# Antibody replacements at the ScpB interface

ScpB is a subunit of the bacterial SMC-Scp complex, which helps organize chromosomes. The site combines helices and loops, with a hydrophobic patch and an acidic stretch near the C-terminus.

Target sequence: MSEEVDETPQEDSEAPEPKQTRTPAELVAAVEALIFVADEPITTRLLAEVLDEPKGAITAAVEQLSADYVERGSGLQLREVAGGWQIATRTELHEEIRRFLKTRPSAKLSLASLETLAVIAYKQPVTVPEILEIRGVQSATSIKTLLDKRLIVAKGRKEAVGRPIQYGTSKEFLVQFGLKDLGELPSMEDFEDLVQ

Starting antibody Fv: VH: EVQLVQSGAEVKKPGASVKVSCKASGYTFTDHNIHWVRQAPGQGLEWIGGIDLRRGYIKYRRKFQGRVTMTADTSTSTVYMELSSLRSEDTAVYYCTREDHRYLIPSLRYWGQGTLVTVSS VL: DVQVTQSPSSLSASVGDRVTITCRSSQSMDYFGLFDAPSWYLHKPGKAPQLLIYGVSRRASGVPDRFSGSGSGTDFTLTISSLQPEDFATYYCLQFDGFSLTFGQGTKVEIK

Modelled complex:
């Protein structure tokens, strides 16, 4: 009774299919699910690692997912940010989304909070000391408000003395203002008076 | 430096169409929404519709839906408003205006000089 | 549809008077549910409208400090602290409802 078999279906079994067990459609669905649950844009590298698939297969699945959204007229679209992928709402639906958001009870931003948000939006990544300097104020209480409303997020730390936290706008900021990405922000010329 | 220069006055008969142009200069044309606003004699300002040049999104006030068409030519930095099936109550001064944001706060800071459209039989 | 109503529709005043114009909307004048964003315009016959106030209380560049704005929610006010001869005009408030715009019906300020 020898163990005869390491001959293993071996060639075909090391073939991706027995080990992977996914059809292309199943891979697209898995990629969609991971992009959906991710809190931040998820890279092709991480998708490939988590799913144990070649990067080329992930790229093809992302392209197919994007094409599927367009073909069926989905309310969703894929957005690429620095090589990572994120599900967003379709730009054409921003009016419907704005009307829905107006139905929710929410404390409105003070002028100070709005000015702080504008500085972060146009100067990100930016630290609290930099924000205070640009606005000419001594208090950073607006940062807590913007964090609580999830309009800004920490974006790491600046390579400077003290390694202060850098802030930037969140995914929720883009949704609230009906923007596909930061490139759709109003012109910098409207901002320039602030920084002087 | 930012300027919106509109086409000249028009006189039209009922049932005709008019096409008003608005040439933008002094800024990156596609960075700002353009709106059309009119004022008929003895009336207030009335929004007709607008165009989001970055997204290619256009919206008309319901009252004008089906009679107004807004287009843009990026090579000449010009937006157009065409109003068809004209009636005497369409006699008005028509303005184009640029939507601006300061600290993310919207306003209508820059306006064209206005175009008088007279509809008379 | 959003309705925006100004009060009064017209008024007569003398140079030096304090003038108050109110603007009421059928819906909150907030922008994205985040902040109030009414704006106020001055309009004289034969001229394009001129921005006075945006974001409730912020004066546009070159606008004299006798003009001020206040309010919240659905009720907003433009105040002219000491009326000048050049201030006789029609005043409009504007509601941004996303991409859509709704003007108030206007308030005509006439010399007494």
């Amino acid at each position: 009774m020898s163990e005869e078999v390491d001959e293993t279906p071996q060639e075909d079994s090391e073939a991706p299919e027995p080990k992977q067990t996914r059809t292309p459609a199943e891979l697209v669905a898995a990629v969609e699910a991971l992009i959906f649950v991710a809190d931040e844009p998820i890279t092709t590298r991480l998708l490939a690692e988590v799913l144990d698939e070649p990067k080329g297969a992930i790229t093809a699945a992302v392209e197919q997912l994007s094409a599927d959204y367009v073909e069926r007229g989905s309310g969703l679209q894929l957005r690429e940010v620095a090589g990572g992928w994120q599900i967003a709402t379709r730009t054409e639906l921003h009016e419907e989304i704005r009307r829905f958001l107006k139905t929710r009870p929410s404390a409105k931003l003070s002028l100070a909070s709005l000015e702080t948000l504008a500085v972060i939006a146009y100067k990100q990544p930016v630290t609290v000391p930099e924000i205070l300097e640009i606005r000419g104020v001594q208090s950073a209480t607006s940062i807590k408000t913007l964090l609580d409303k999830r309009l800004i997020v920490a974006k790491g730390r600046k390579e400077a003395v003290g390694r202060p936290i850098q802030y930037g706008t969140s995914k929720e900021f883009l949704v609230q203002f009906g923007l596909k990405d930061l490139g759709e922000l109003p012109s910098m010329e409207d901002f320039e008076d602030l920084v002087q | 430096e930012v300027q919106l220069v509109q086409s000249g006055a028009e006189v039209k008969k009922p049932g005709a169409s008019v096409k008003v142009s608005c040439k933008a200069s002094g800024y990156t044309f596609t960075d700002h929404n353009i709106h059309w606003v009119r004022q008929a004699p003895g009336q207030g300002l009335e929004w007709i519709g607008g165009i989001d040049l970055r997204r290619g999104y256009i919206k008309y006030r319901r009252k004008f839906q089906g009679r107004v068409t807004m287009t843009a030519d990026t090579s000449t930095s010009t937006v157009y408003m065409e109003l068809s099936s004209l009636r005497s109550e369409d006699t008005a001064v028509y303005y184009c205006t640029r939507e601006d944001h300061r600290y993310l706060i919207p306003s209508l800071r820059y306006w064209g000089q206005g175009t008088l459209v007279t509809v008379s039989s | 549809d959003v309705q925006v109503t100004q009060s009064p529709s017209s008024l007569s005043a003398s140079v030096g008077d304090r003038v108050t114009i109110t603007c009421r909307s059928s819906q909150s004048m907030d922008y994205f549910g985040l902040f109030d964003a009414p704006s106020w315009y001055l309009h004289k016959p034969g001229k394009a409208p001129q921005l006075l106030i945006y974001g409730v209380s912020r004066r546009a560049s070159g606008v004299p400090d006798r003009f001020s704005g206040s309010g919240s929610g659905t009720d907003f006010t433009l105040t002219i602290s000491s009326l000048q001869p050049e201030d006789f005009a029609t005043y409009y408030c504007l509601q941004f409802d996303g991409f859509s715009l709704t003007f108030g019906q206007g308030t005509k300020v006439e010399i007494k």

Binder residues carry H: for the heavy chain or L: for the light chain, and target residues have no prefix. Numbering is sequential along each chain. All structures and binding outcomes here are computed, with no measurements behind them. Each candidate is built on the running best, initially the starting Fv, and compared with it.

## H:L104V, L:F32Y and L:D36P

For this binder, these replacements are predicted to hinder binding severely. In the starting design, H:L104 in CDR-H3 sits among L114, L117, A118, Y122, F173 and F177. In CDR-L1, L:F32 lies against R98, Q176 and F177, and L:D36 pairs with K108. Valine has less reach than leucine, while proline removes a charge and constrains the backbone. Either could matter, but no reliable pose emerges, and the candidate is dropped.

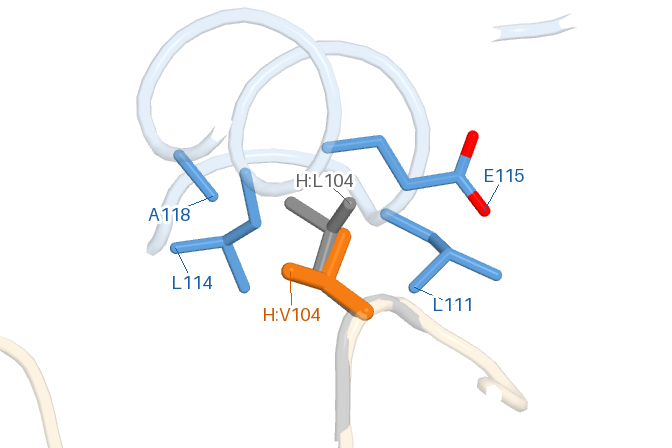
H:L104V near L111, L114, E115 and A118, with the old binder overlaid on the new pose, the old side chain gray, the new orange and target residues blue. Only one of the repeated predictions is pictured each time, with dashes for its possible hydrogen bonds; the text goes by what most predictions agree on, which may be fewer bonds.

## H:K59Y and L:R58Y

For this variant, the modelled interface binds about the same. H:Y59 gives up the lysine's salt bridge to E95 and rests against T91. L:Y58 keeps the L111 contact and exchanges the E115 salt bridge for packing and a hydrogen bond. The pose shifts, pairing H:R62 with E96 and breaking the salt bridge from H:R55 to E184. Gains plausibly offset losses, and the starting design stays.

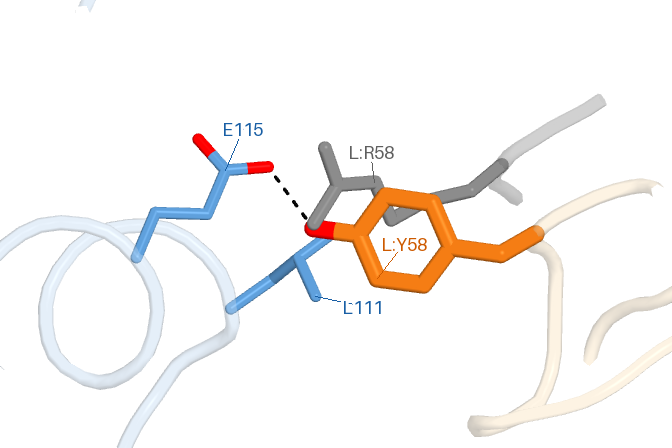
L:R58Y beside L111 and E115.

## H:D31K, H:L104N and L:S100R

With these replacements applied, predicted binding is greatly reduced. H:D31 and L:S100 only graze S187 and E95, respectively, whereas H:L104 occupies the hydrophobic patch. A polar asparagine there is the likeliest cause, although the uncertain pose and accompanying changes leave that unproven. Nothing is kept.

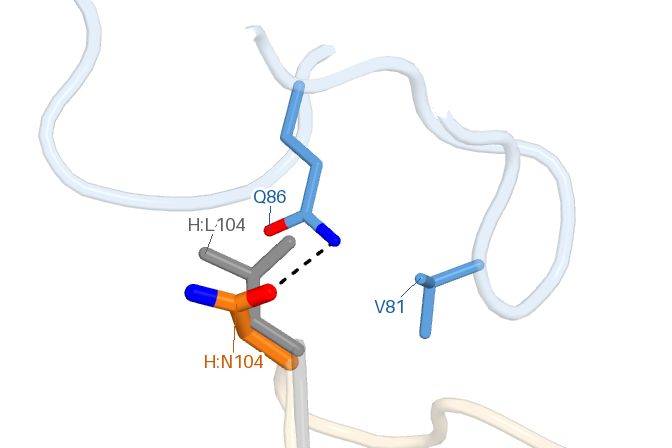
H:L104N near V81 and Q86, with the old binder overlaid on the new pose.

## H:K59Y and H:Y103M

For this binder, the pair is expected to hinder binding. It removes the lysine that pairs with E95 and the ring that rests on A118 and L194. The new contacts cannot be placed with confidence. Since H:K59Y is tolerated alongside L:R58Y, suspicion falls on the flexible methionine. The running best is unchanged.

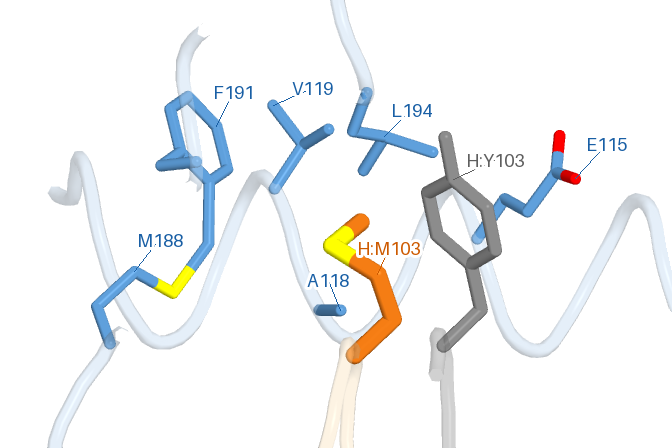
H:Y103M among E115, A118, F191 and L194.

## H:Y57L, H:Y103F and L:G33W

For this variant, the computed interface binds far worse. Beforehand, H:Y57 leans on H94, H:Y103 meets A118 and L194, and L:G33 brushes S106 and K108. Tryptophan in place of glycine may crowd or reshape CDR-L1, but there is no dependable pose to check. The candidate is set aside.

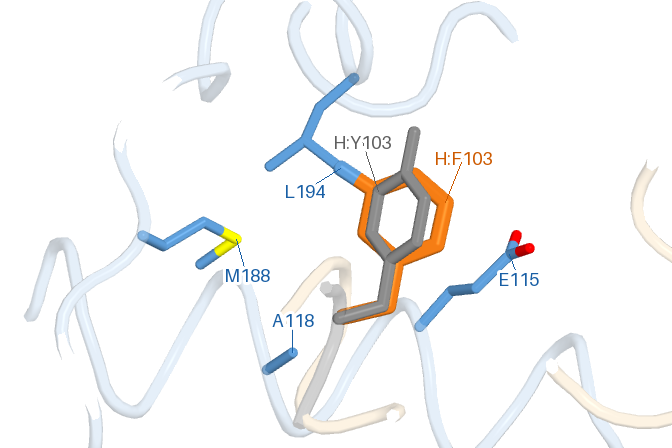
H:Y103F beside E115, A118, M188 and L194.

## H:Y103F, L:P38L and L:S100L

With these replacements applied, predicted binding is roughly maintained. H:F103 preserves the contacts with A118 and L194 and adds E115, so the hydroxyl seems dispensable in this setting. L:L38, like the proline, has no lasting target contact, and L:L100 only skims E95 and R99. This makes H:Y103F a less likely cause of the preceding loss. The starting design remains the running best.

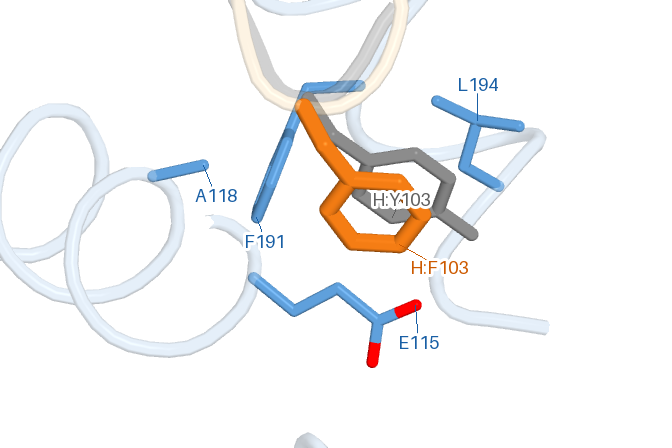
H:Y103F with E115, A118, F191 and L194.

## L:D30L and L:F32Y

For this binder, the pair is predicted to help binding. L:D30 lies against K108 without a salt bridge, and leucine keeps that contact, perhaps suiting the lysine's hydrocarbon stem better. L:Y32 stays on F177, leaves R98 and hydrogen-bonds to Q176 through its backbone. Nearby, L:L34 gains packing against L109 and L151, while L:S28 loses its bond to K108 and L:F35 leaves F177.

CDR-L1 may settle better as a whole, though neither replacement can be credited alone. Both enter the running best.

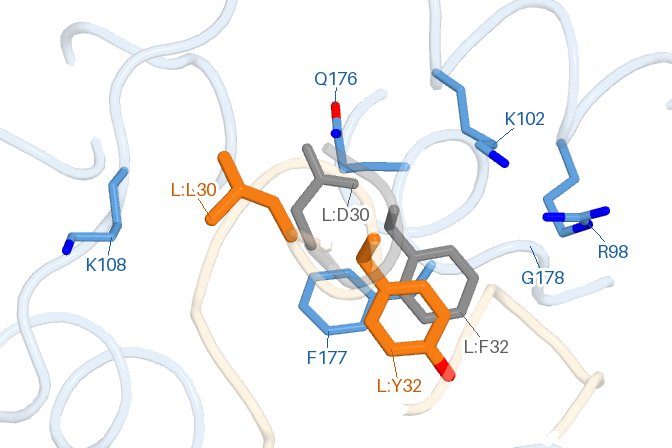
L:F32Y and L:D30L near R98, K108, Q176 and F177.

## H:D100A, L:L34R and L:F35Y

For this variant, the modelled interface binds much worse and has no trustworthy pose. In the running best, L:L34 nestles among L109, L151, Q176 and F177 and shares a backbone hydrogen bond with L109, while L:F35 touches L114. Adding charge and a hydroxyl to these largely nonpolar surroundings probably outweighs any relief from removing H:D100 near the like-charged D190. None is retained.

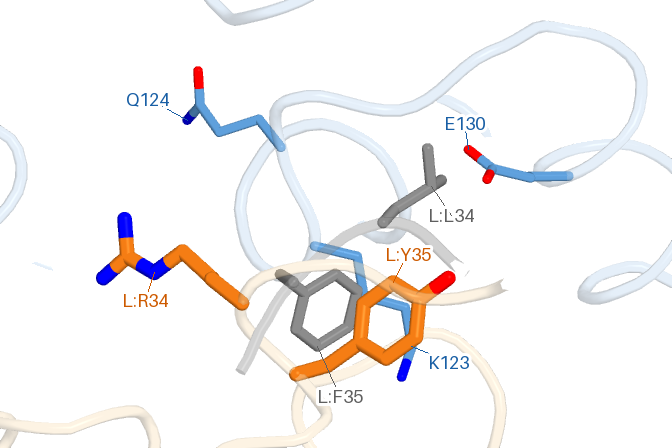
L:L34R and L:F35Y near K123, Q124 and E130, with the old binder overlaid on the new pose.

## H:H101G, H:Y103F and L:Y32F

With these replacements applied, expected binding is reduced. H:H101 rests on P186, which glycine hardly reaches, and H:F103 loses the tyrosine's steady contacts with E115, A118 and L194. L:F32 keeps both the Q176 bond and the F177 contact. Because H:F103 stays engaged in an earlier candidate, the glycine may be loosening CDR-H3. The running best stands.

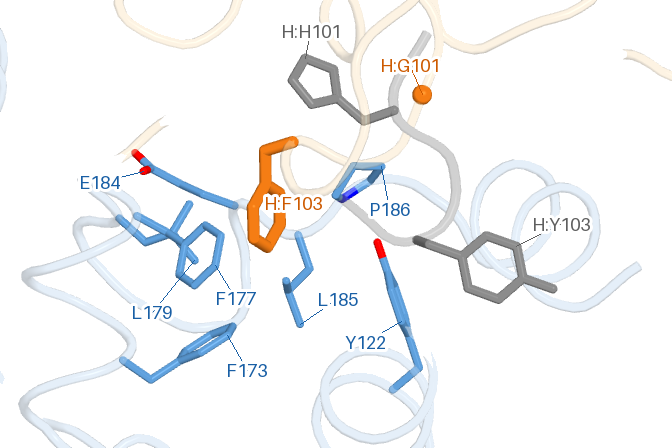
H:Y103F and H:H101G near Y122, F177 and P186, with the old binder overlaid on the new pose.

## H:D100W and L:Y32H

For this binder, the pair is computed to be about binding-neutral. H:W100 removes the negative charge near D190 but finds no stable contact of its own. L:H32 reproduces the tyrosine's backbone bond to Q176 and its packing on F177, suggesting that more than one kind of ring fits. Neither is carried forward.

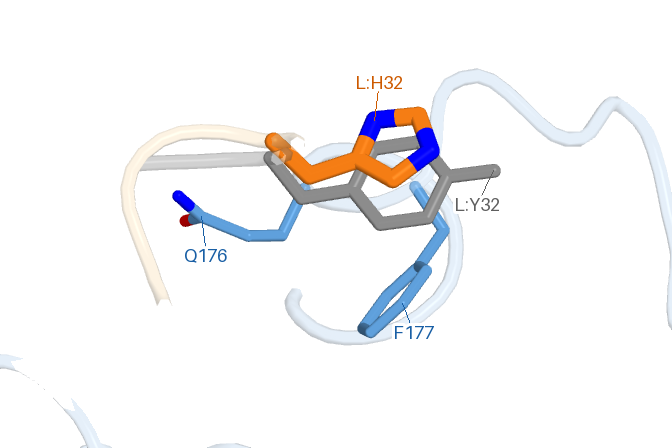
L:Y32H beside Q176 and F177.

## L:G33S and L:F35L

For this variant, the predicted interface binds worse. L:L35 still reaches L114, and L:S33 grazes K108 where glycine grazes Q176. The losses lie elsewhere: L:Y32's bond to Q176, L:L34's contact with L151 and H:R55's salt bridge to E184. A backbone bond from L:F99 to E95 apparently fails to compensate for a disturbed CDR-L1. The pair is dropped.

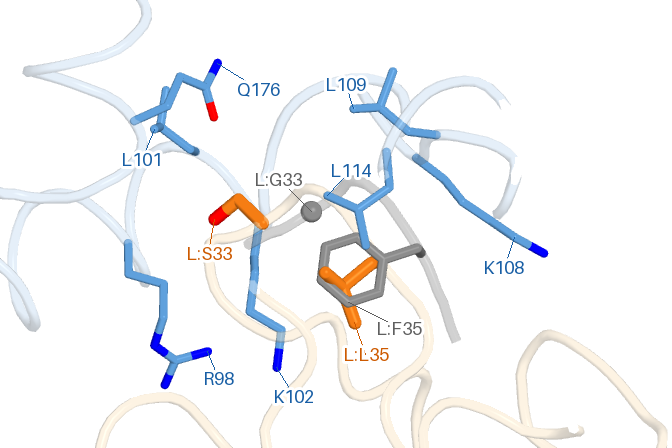
L:F35L and L:G33S near K108, L109, L114 and Q176.

## H:R54K and H:Y57E

With these replacements applied, modelled binding is about maintained. H:R54 hydrogen-bonds to the backbones of G183, E184 and L185; lysine keeps the L185 bond and still lies against E184. Neither H:Y57 nor H:E57 holds a steady contact. H:R109 gains a salt bridge to E189, but H:D100 now sits near that acid instead of D190, so repulsion may simply move. The running best is unchanged.

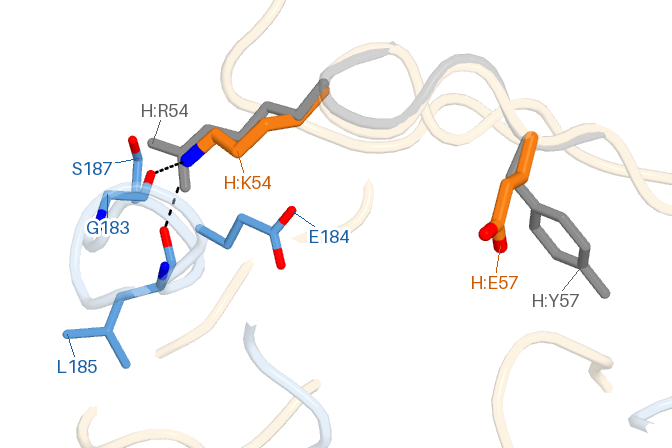
H:R54K and H:Y57E with G183, E184, L185 and S187, the old binder overlaid on the new pose.

## H:Y103H, L:L34F and L:R58G

For this binder, these replacements are predicted to hinder binding greatly. Histidine offers a smaller, more polar ring to A118 and L194, phenylalanine may overfill the leucine's place by L109 and L151, and glycine removes the side chain that meets L111 and pairs with E115. The pose is too uncertain to separate these possibilities, and the candidate is discarded.

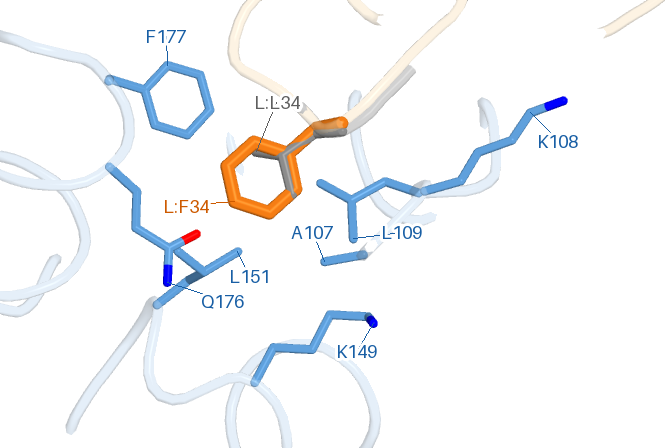
L:L34F among A107, L109, L151, Q176 and F177.

## H:D100T, L:Y32M and L:G98Q

For this variant, the computed interface binds worse. H:T100 removes the charge near D190 without gaining a partner, and L:M32 retains the Q176 and F177 interactions. L:Q98 reaches H94, where glycine only brushes R98. Elsewhere, L:Q27 meets K102 and L:L34 loses L151. That loss may matter, but the contacts do not clearly explain the result. Nothing is kept.

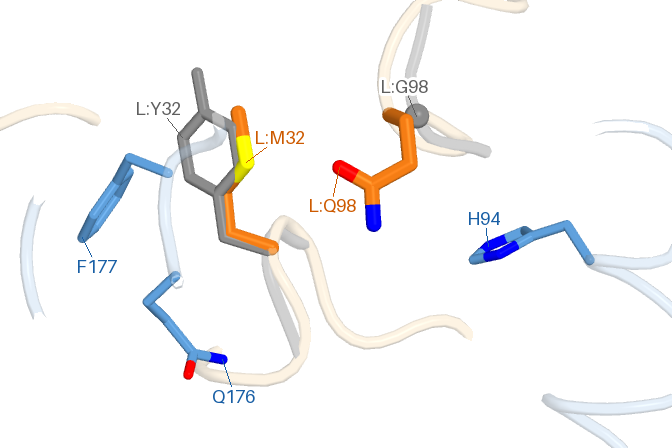
L:Y32M and L:G98Q near H94, Q176 and F177, with the old binder overlaid on the new pose.

## H:D31K, H:R54K and H:D100W

With these replacements applied, predicted binding is greatly enhanced. H:K31 rests against S187, where the aspartate has no stable contact. H:K54 keeps the bonds to the G183 and L185 backbones, and H:W100 turns a like-charge encounter with D190 into packing. Around them, H:T28 gains hydrogen bonds to E189 and H:R98 forms a salt bridge with D190.

Removing both aspartates plausibly lets the heavy chain engage the acidic stretch. Each replacement appears earlier in a candidate that brings no gain, so the benefit may depend on the combination. All three enter the running best.

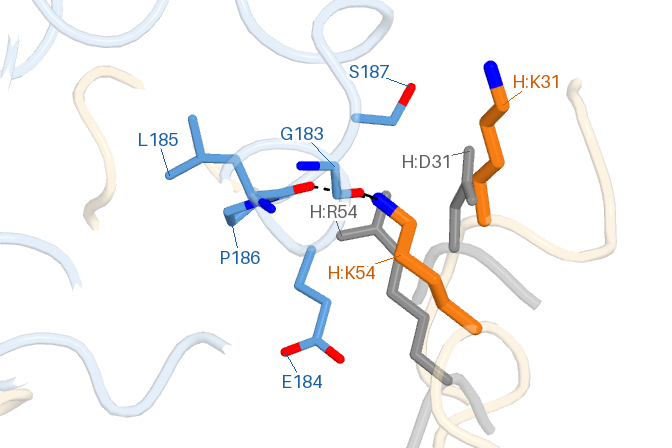
H:R54K and H:D31K along G183, E184, L185, P186 and S187.

## H:Y57L, L:G33N and L:D36G

For this binder, these replacements are expected to hinder binding severely. H:Y57 makes only glancing contact with E95, as L:G33 does with A107 and Q176, but L:D36 forms a salt bridge with K108. Losing that pair while relocating a glycine could disrupt CDR-L1, though no reliable pose shows how. The running best stays.

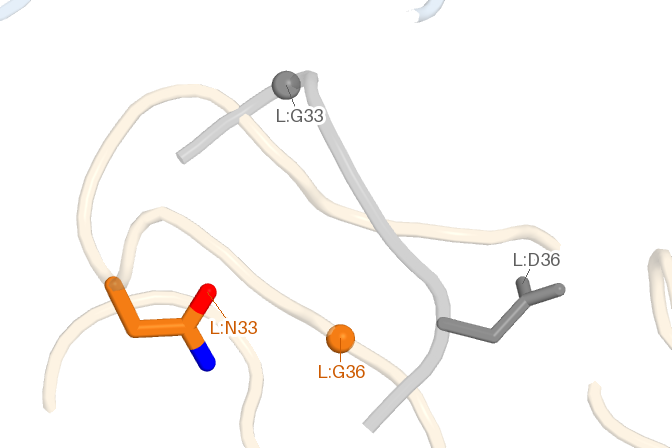
L:G33N and L:D36G, with the old binder overlaid on the new pose and no target residue close enough to draw.

## H:H32W, H:R55Y and L:R58A

For this variant, the modelled interface binds far worse. H:W32 trades the histidine's contacts with S187 and E189 for P186 and D190, while H:T28 loses E189 and H:K31 loses S187. H:Y55 keeps the bond to the G178 backbone and touches T91, but replaces the E184 salt bridge with a hydrogen bond. L:A58 loses hold of L111 and E115. Weaker pairing with the target's acids is a plausible cause, and the candidate is dropped.

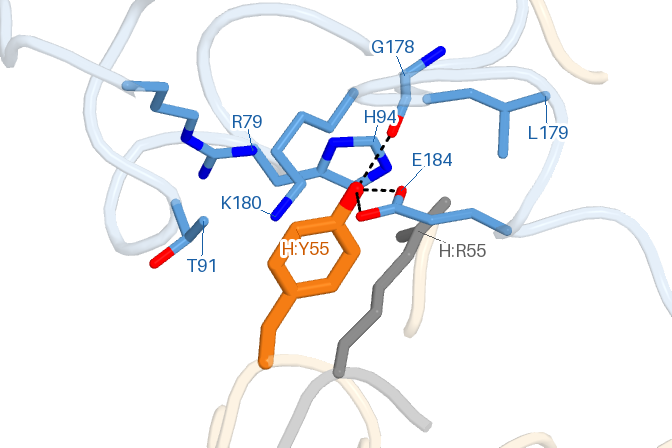
H:R55Y near T91, G178 and E184.

## The resulting design and what the predictions favor

The overall best carries L:D30L, L:F32Y, H:D31K, H:R54K and H:D100W. It is predicted to bind far better than the start, with moderate confidence in its modelled interface.

Final Fv: VH: EVQLVQSGAEVKKPGASVKVSCKASGYTFTKHNIHWVRQAPGQGLEWIGGIDLKRGYIKYRRKFQGRVTMTADTSTSTVYMELSSLRSEDTAVYYCTREWHRYLIPSLRYWGQGTLVTVSS VL: DVQVTQSPSSLSASVGDRVTITCRSSQSMLYYGLFDAPSWYLHKPGKAPQLLIYGVSRRASGVPDRFSGSGSGTDFTLTISSLQPEDFATYYCLQFDGFSLTFGQGTKVEIK

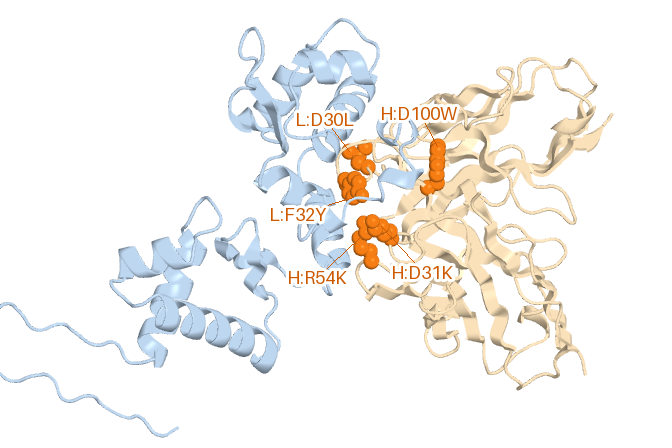
The whole final complex, with the target pale blue, the binder pale orange and side chains that differ from the start as orange spheres.

The predictions favor leucines at the hydrophobic contacts: H:L104 against A118, Y122, F177 and P186, and L:L34 against L109, L151 and F177. Every candidate replacing either fares far worse, though always with other changes present. Supporting them are an aromatic residue at H:103, H:H101 on P186 and L:F35 on L114. In CDR-L1, the favored arrangement puts leucine at L:30 beside K108 and a ring at L:32 on F177, with glycine retained at L:33.

Along the acidic stretch from E184 to D193, the predictions favor basic or neutral partners, including H:K31, H:K54 and H:W100 together, with H:T28 and H:H32 hydrogen-bonding to E189. They also favor keeping the salt bridges from H:R55 to E184, L:R58 to E115 and L:D36 to K108, although tyrosine at L:58 is tolerated in one combination.

Because replacements always come in groups, the cautions are inferences: avoid acids facing the acidic stretch, polar or resized side chains at H:104 and L:34, and adding or removing glycine in the contacting loops.